# Reading a binder's grip on FliH, one change at a time

The target here is FliH, a flagellar assembly protein, from Rhodocyclales; the sequence may be one domain of it. The starting design is a 66-residue minibinder.

Target, FliH: MAVIRKEQLADVQRWQIGNFSAASAGPRPTPTEASPEAPAAEPSGPPEEVSEPVITLPTQEEIEGIYNQAQQEGYAAGLEIGRREGEEAAQSEAAAARQEALAGIATLTAAWREALAALDQTVAEQTLDVALEVAAQVIGSTVKVQRDRILPIVREALQALPLHHGHISAHVHPDDLATLQEGVGQLGTTDPIKCVADPNLAPGSCILRAGHSEIDASLDTRWRRVLENMGIDAEQWLLR

Starting design: SYLALIAIVIKLAQLLPFGPDDPELLEEAEEILKGNDFPPKVKKALEKGLEAVKKRREERKKKKKS

Modelled complex:
């Protein structure tokens, strides 16, 4: 099943040129090339008329054998070198292509991960906005239903007020006025508190004034503080 | 996890500011944050809100001792 690469003889021809082993396939006539010249081991100088023949000279047949084997060994070595170099080049090219493909996959995978993370963050931020909107509605509705909630709010606001001697005015919605007046003695302050109805305040809102000090515990300010405590730009959120 | 996000935001908003001192709500909010894997920017916002509630509780304790 080895498909002959002889159809790639153009490559072979270049190989012959670049490789001396001459890839002369088939028995080329190699008549003129090299007699092995080597080892005229030594023709005796002046022959001494010895009876022994000079047997150091190789026969014509021995010279041709040495030449044929050297040529065959050179051809085999050239084929092996060419095969090995071709295989190494192919392996190097395949390794480079594989590395490039792996790098491309890594780049695409990183881009996918980044895009998915950005989408997940966007969905979570939009869900947080919805959760904040729901919370604002729940707080507003709860305050309208539980009128006794104004007293804890006023108590906490009084604790935030700097120490002042004199009149404190607590401004609340008219619906909260009676509750505040009835509970004002339970607020734990020694200063007199004037309860003032302000219809511009939402129910459950309170503003304390004492001299130059003011504590704004209105629902709008409290909600703004919730956003700020969570690191959310209250101005930007409220303009939505 | 979206329901968990809505639940913890409502609990934090009820605890802030001038809200009641309700350690059960605070514990519930902490459990939701601990038990859910929120994306980083949302998690940071929730952590800030939770820390603000804890800071306010410590300030209330100091005032009650005085």
């Amino acid at each position: 099943m080895a498909v002959i690469r002889k159809e790639q003889l153009a490559d072979v021809q270049r190989w012959q040129i670049g490789n001396f082993s001459a890839a002369s396939a088939g028995p080329r006539p190699t008549p003129t090339e090299a007699s092995p010249e080597a080892p005229a081991a030594e023709p005796s100088g002046p022959p001494e008329e010895v009876s022994e023949p000079v047997i150091t000279l190789p026969t014509q047949e021995e010279i041709e054998g040495i030449y044929n084997q050297a040529q065959q060994e050179g051809y085999a070595a050239g084929l092996e070198i060419g095969r090995r170099e071709g295989e190494e080049a192919a392996q190097s090219e395949a390794a480079a292509a594989r590395q490039e493909a792996l790098a491309g996959i890594a780049t695409l995978t990183a881009a996918w991960r980044e895009a998915l993370a950005a989408l997940d963050q966007t969905v979570a931020e939009q869900t947080l906005d919805v959760a904040l909107e729901v919370a604002a509605q729940v707080i507003g509705s709860t305050v309208k239903v539980q009128r006794d909630r104004i007293l804890p709010i006023v108590r906490e606001a009084l604790q935030a007020l700097p120490l002042h001697h004199g009149h404190i005015s607590a401004h609340v919605h008219p619906d909260d006025l009676a509750t505040l007046q009835e509970g004002v003695g339970q607020l734990g302050t020694t200063d007199p508190i004037k309860c003032v109805a302000d219809p511009n305040l939402a129910p459950g809102s309170c503003i304390l004034r004492a001299g130059h000090s003011e504590i704004d515990a209105s629902l709008d300010t409290r909600w703004r503080r919730v956003l700020e405590n969570m690191g959310i730009d209250a101005e930007q959120w409220l303009l939505r | 996890s979206y329901l968990a996000l809505i639940a913890i935001v409502i609990k934090l908003a009820q605890l802030l500011p001038f809200g009641p001192d309700d350690p059960e709500l605070l514990e519930e909010a902490e459990e939701i944050l601990k038990g859910n894997d929120f994306p980083p920017k949302v998690k940071k916002a929730l952590e800030k809100g939770l820390e603000a509630v804890k800071k306010r509780r410590e300030e209330r304790k100091k005032k009650k001792k005085s």

The binder lies against helical stretches of the target, mostly using its first and third helices. Along helix 1, Y2, L5, I6, V9 and I10 run beside the target's V123, T127, L128, A131, L132 and A135. At the end of that helix, P17 and F18 meet a second patch that includes the target's R222. Helix 3 is more polar: R56 and R60 pair with the target's E156, and K63 reaches Q159.

Both the structures and the binding effects described here were computed, and nothing was measured. Each variant changed the working design, meaning the best one so far, and was compared with it.

## F18Q with L46E

It would seem that F18Q and L46E together leave affinity for the target far lower, so the working design stayed as it was. F18, near the end of helix 1, had packed against the target's E156, A157, I215, A217 and R222. L46, on helix 3, only grazed M230. With both changed, the model could not place the binder reliably. One likely reason is that polar glutamine is a poor replacement for a large aromatic ring, though L46E may have contributed.

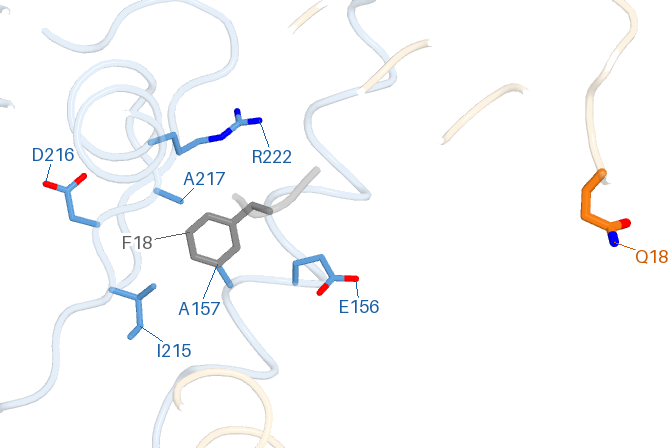
F18Q, laid onto the earlier design's pose, with the old side chain in gray, the new one in orange and target residues including E156, A157, I215 and R222 in blue. Dashes in these pictures mark polar contacts in a single prediction; only those that persist from model to model count as bonds in the text.

## A13L with F18I

Carrying A13L and F18I, the binder is predicted to form a much weaker interaction with the target than the working design does. Neither change was kept. A13 sits on helix 1 in light contact with the target's A135, I139, W223 and V226, while F18 still held the patch around A157 and R222. Again no dependable pose emerged. Leucine may be too big for the close quarters at 13, but the two changes were not separated.

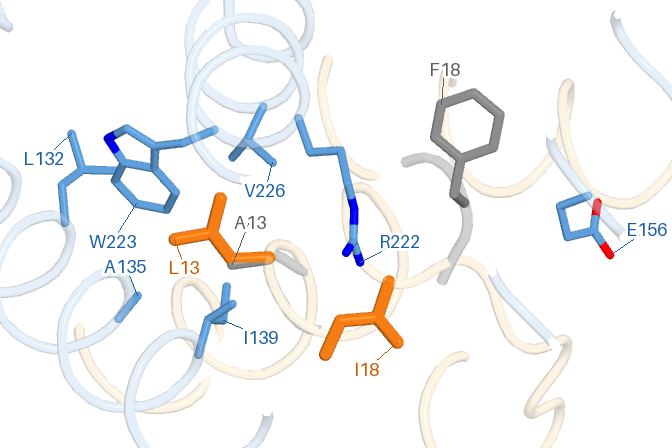
A13L and F18I, laid onto the earlier design's pose, near target residues A135, I139, E156, R222, W223 and V226.

## V9F

V9F in the binder is expected to lower affinity for the target sharply, and it was dropped. V9 lies mid-helix 1, where its compact side chain packed on the target's A131 and L132. With phenylalanine there, the binder's placement became uncertain. This was a single change, so the loss belongs to it, and the extra bulk of the ring is the simplest explanation.

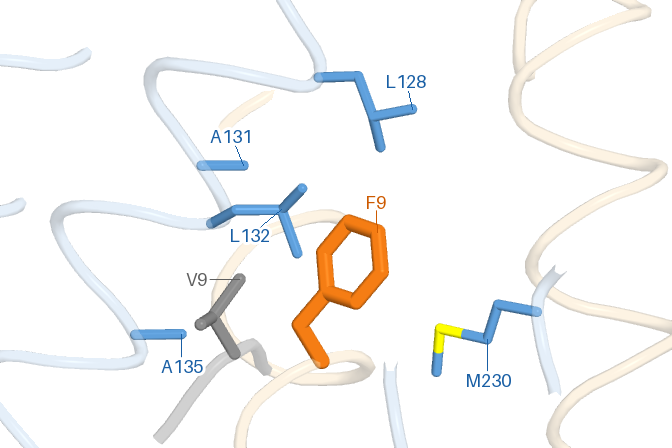
V9F beside target residues L128, A131, L132, A135 and M230.

## F18L

The F18L variant, modelled in complex with the target, is seemingly no different as a binder, and the working design was left alone. L18 still packed on the target's A157, A217 and R222, giving up E156 and I215. Leucine is smaller than phenylalanine but still greasy, which may be why the patch tolerated it.

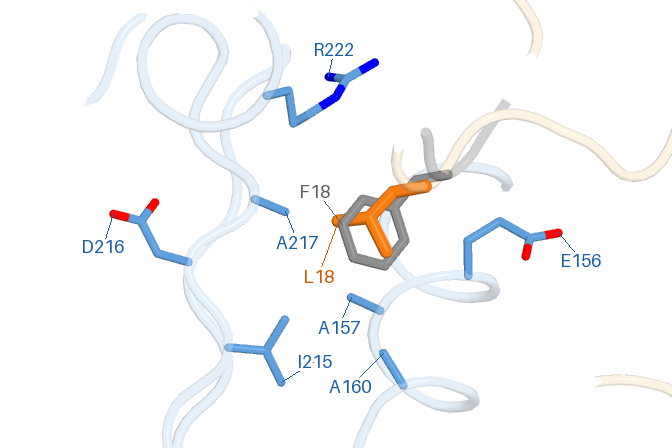
F18L near target residues E156, A157, I215, A217 and R222.

## Y2H with L5I

On the predictions, I'd call Y2H with L5I a clear winner for binding the target, by a large margin. Both changes were carried forward. Near the start of helix 1, Y2 had packed on the target's V123 and T127. H2 kept those neighbors, added A124 and formed a hydrogen bond to D120. L5 had packed on T127 and L128, and I5 kept both while also reaching A124.

Further along, L12 gained packing on M230, and A13 and L16 on I139, while R56 lost its salt bridge with E156. The new bond to acidic D120 is a plausible source of the gain, but the pair was tested only together.

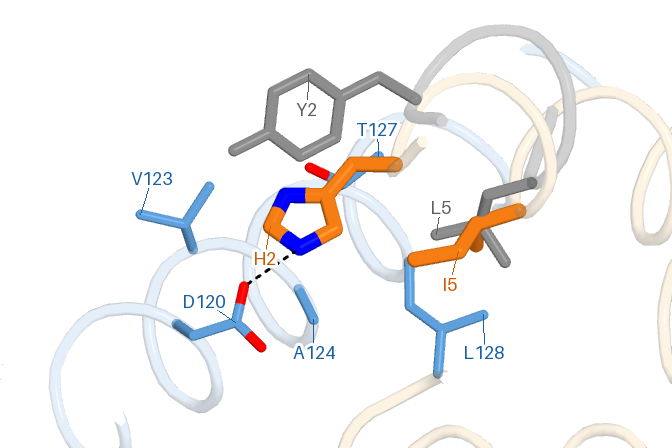
Y2H and L5I beside target residues D120, V123, A124, T127 and L128.

## V9W with P17Y

It would seem that V9W and P17Y leave affinity for the target lower, and neither was kept. V9 had packed on A131 and L132; W9 added L128 and M230. P17, near the end of helix 1, had packed on R222 and R225, with its backbone hydrogen-bonded to R222. Y17 kept that bond and spread over I139, I153, R222, W223 and V226.

More contact did not mean a better prediction. H2, L12 and A13 each lost some packing, perhaps because the bulky rings disturbed the fit nearby.

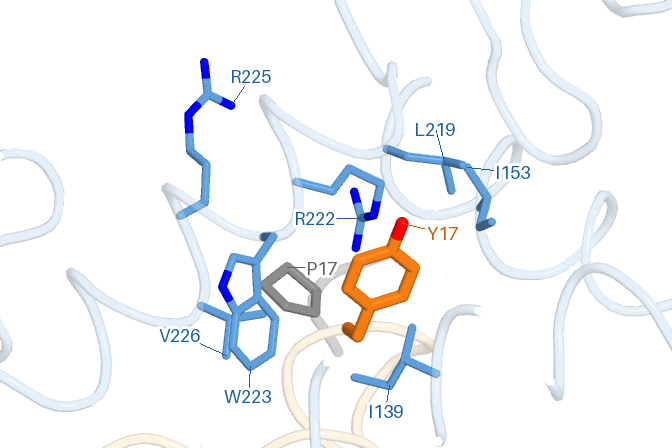
P17Y near target residues I139, I153, R222, W223, R225 and V226.

## F18L with P40R

Carrying F18L and P40R, the binder is predicted to form a far weaker interaction with the target than the working design does. Both were left out. F18 had been packed around A157 and R222, but L18 now made only slight contact with P152. P40, at the start of helix 3, merely brushed Q121, and so did R40. L16 and K41 also lost packing, on I139 and Q121.

F18L alone had looked neutral in the starting design, so P40R is under suspicion. The contacts do not show what it did, and the background had changed too.

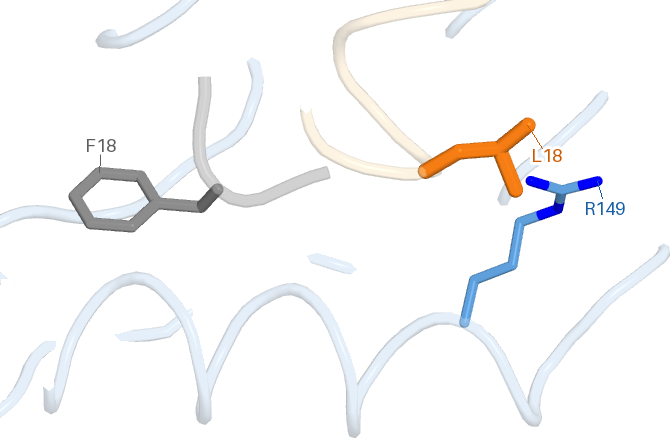
F18L near target residue R149, with the old binder laid onto the new pose.

## L12D with K41Y

L12D with K41Y in the binder is expected to lower affinity for the target by a wide margin, and the working design did not change. L12, on helix 1, had packed on M230, and K41, on helix 3, on Q121. With both replaced, the model gave no trustworthy arrangement. A charged aspartate suits the neighborhood of greasy M230 poorly, which may be part of the problem, but K41Y cannot be cleared.

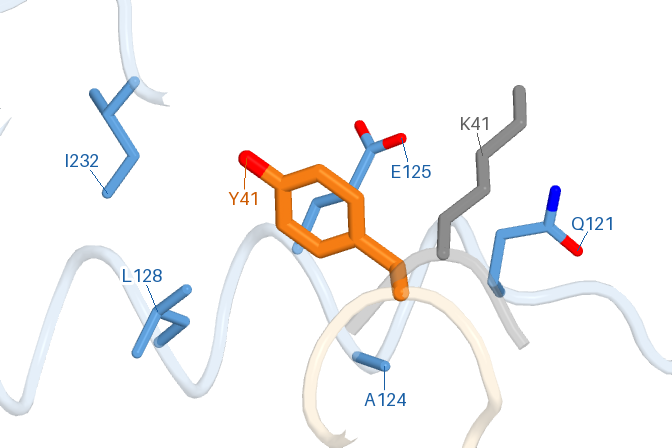
K41Y near target residues Q121, A124, E125, L128 and I232.

## P17I

The P17I variant, modelled in complex with the target, is seemingly a stronger binder, and the change was carried forward on top of Y2H and L5I. I17 kept the backbone hydrogen bond to R222 and the packing on that residue. It gave up R225 and gained I139 and V226.

Its neighbors shifted as well. L16 gained a backbone hydrogen bond to R222 and packing on V226, and F18 reached I139, while I6, L12 and A13 each lost a contact. A greasy, mid-sized side chain facing I139 and V226 probably accounts for the improvement.

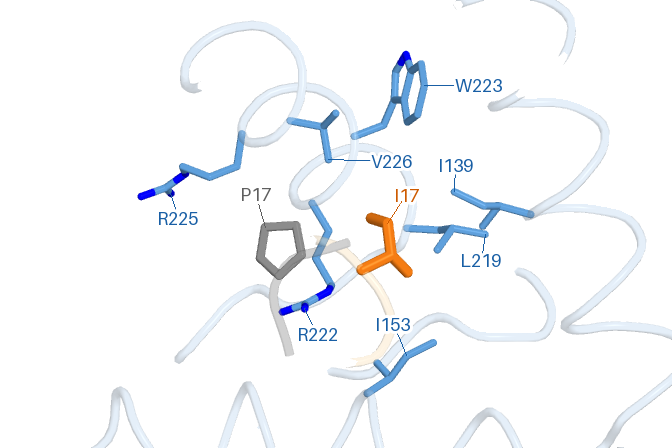
P17I near target residues I139, I153, R222, W223, R225 and V226.

## R56K

On the predictions, I'd call R56K neutral for binding the target, and arginine stayed. R56, on helix 3, had formed a salt bridge with E156 and packed on Q159. K56 kept the salt bridge but lost the packing, and its positive charge came close to that of R222. Keeping a positive charge opposite E156 may be what mattered most.

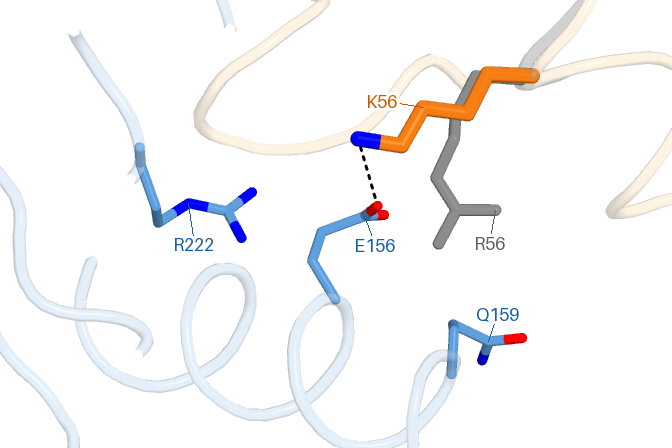
R56K near target residues E156, Q159 and R222.

## P20V with R60E

It would seem that P20V and R60E leave affinity for the target where it was, so neither was adopted. P20, in the loop after helix 1, had only skimmed E156. R60, on helix 3, had a salt bridge with E156 but also sat near the like-charged R155. Neither V20 nor E60 made lasting contact. Losing an attraction and a repulsion at once might roughly balance out.

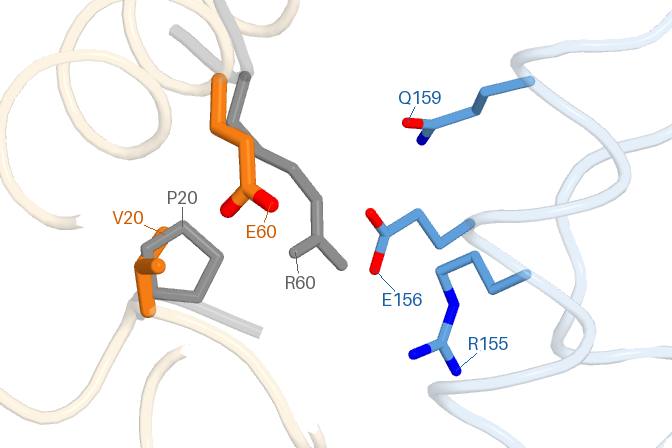
P20V and R60E near target residues R155, E156 and Q159.

## A45G with K63R

Carrying A45G and K63R, the binder is predicted to form an interaction with the target that matches that of the working design, which was kept. A45, on helix 3, had light contact with L128 and M230; G45 lightly touched N229 and M230. K63 had packed on Q159 and hydrogen-bonded to its backbone, and R63 did the same. Arginine and lysine are both long and positively charged, so the swap at 63 was a mild one.

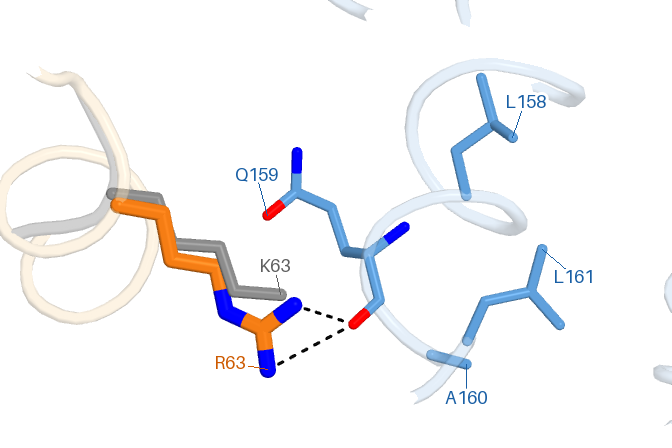
K63R near target residues L158, Q159, A160 and L161.

## L16A

L16A in the binder is expected to leave affinity for the target intact, and leucine was retained. L16, close to the end of helix 1, had packed on V226, with its backbone hydrogen-bonded to R222. A16 was left with only faint contact with both. A45 gained packing on M230, while H2 lost T127. The leucine side chain apparently contributed little here.

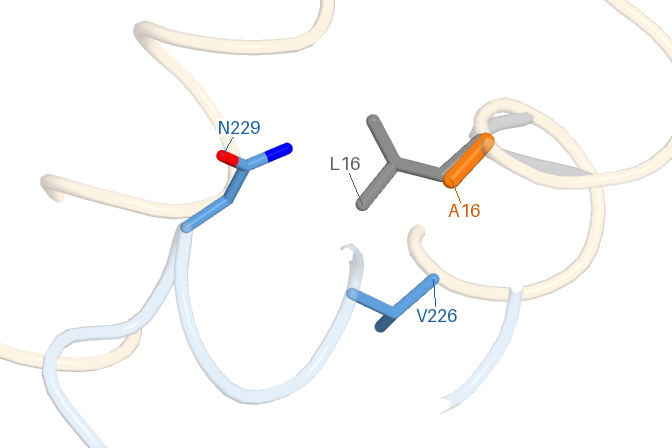
L16A near target residues V226 and N229.

## V9L with R60M

The variant with V9L and R60M, modelled in complex with the target, is seemingly a weaker binder, and both changes were set aside. L9 kept A131 and L132 and added L128 and M230. M60 lost the salt bridge with E156 and found no steady partner. Position 60 had also lost that bridge in the neutral P20V and R60E variant, so the extra size at 9 is the likelier culprit, though this is not proven.

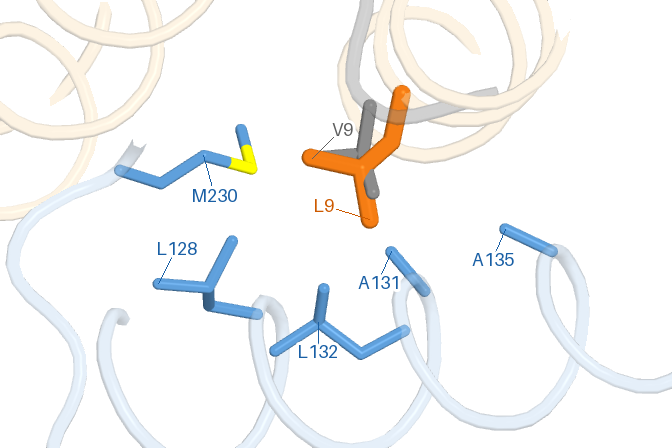
V9L near target residues L128, A131, L132, A135 and M230.

## K41L with R56Q

On the predictions, I'd call K41L with R56Q a heavy loser for binding the target, and neither was kept. L41 held on to what K41 had: packing on Q121 and a backbone hydrogen bond to it. Q56 lost the salt bridge with E156 and turned to R222, packing there and hydrogen-bonding to its backbone. The missing positive charge at 56 is a reasonable suspect, since R56K had kept it and looked neutral. K41L was not tested alone.

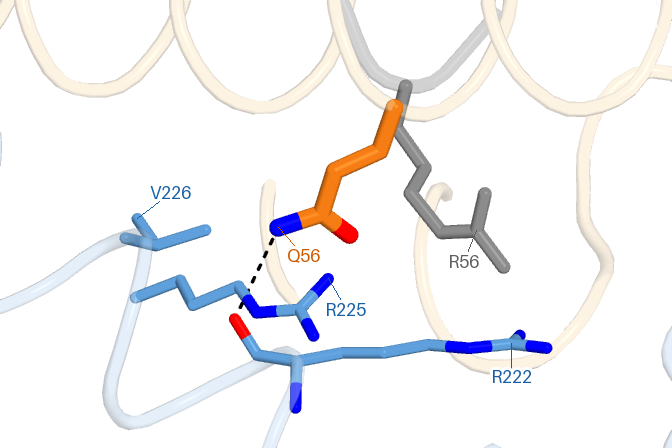
R56Q near target residues R222, R225 and V226, with the old binder laid onto the new pose.

## I17K

It would seem that I17K leaves affinity for the target far lower, and isoleucine stayed. I17 had packed on I139, R222 and V226. With lysine there, the model no longer settled on a convincing pose. A positive charge fits badly among greasy residues and close to the equally positive R222.

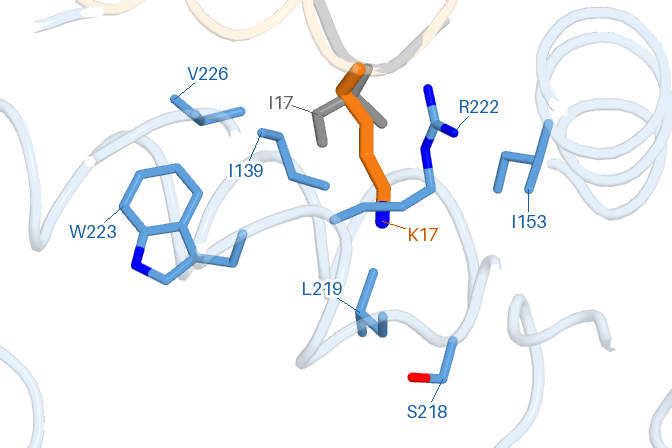
I17K near target residues I139, I153, L219, R222, W223 and V226.

## L16E

Carrying L16E, the binder is predicted to form an interaction with the target that matches that of the working design, and leucine was kept. E16 preserved the backbone hydrogen bond to R222 and the packing on V226. It added a salt bridge with R225 and a hydrogen bond to N229. Meanwhile A13 lost W223 and I17 lost its packing on R222, which may have offset the new polar contacts.

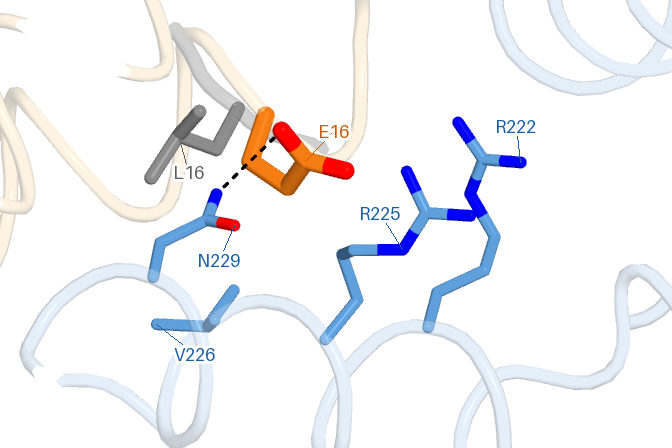
L16E near target residues R222, R225, V226 and N229.

## The best design

The overall best is the starting design with Y2H, L5I and P17I, and it is predicted to bind far more strongly than the start.

Final design: SHLAIIAIVIKLAQLLIFGPDDPELLEEAEEILKGNDFPPKVKKALEKGLEAVKKRREERKKKKKS

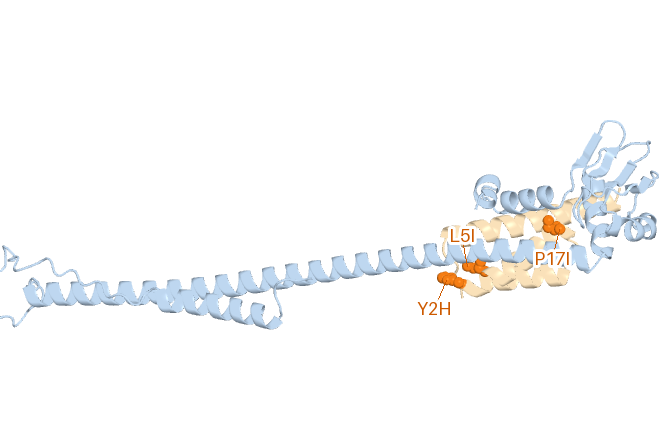
The whole final complex, with the target in pale blue, the binder in pale orange and the side chains that differ from the start as orange spheres.

## What this target wants from a binder

The predictions favor a first helix that is greasy and closely fitted. At its start, histidine at 2 and isoleucine at 5 did well together beside D120, V123, A124, T127 and L128. Position 9, against A131 and L132, favors compact valine: phenylalanine alone was predicted to be much worse, and leucine and tryptophan fared poorly in pairs.

Position 17 favors isoleucine, facing I139 and V226, and lysine there is best avoided. Position 18 wants a large greasy side chain. Phenylalanine served throughout and leucine matched it once, while glutamine and isoleucine failed only in company. Position 16 is forgiving, accepting leucine, alanine or glutamate.

On helix 3, a positive charge at 56 suits E156, with arginine and lysine about equal. The charge at 60 looks less important, and position 63 took either lysine or arginine. Changes at 12, 13, 40 and 41 appeared only in pairs that did much worse, so caution is sensible there, but no single one can be blamed. Above all, extra contact is not a goal in itself: larger side chains at 9 touched more of the target, yet were not predicted to bind better.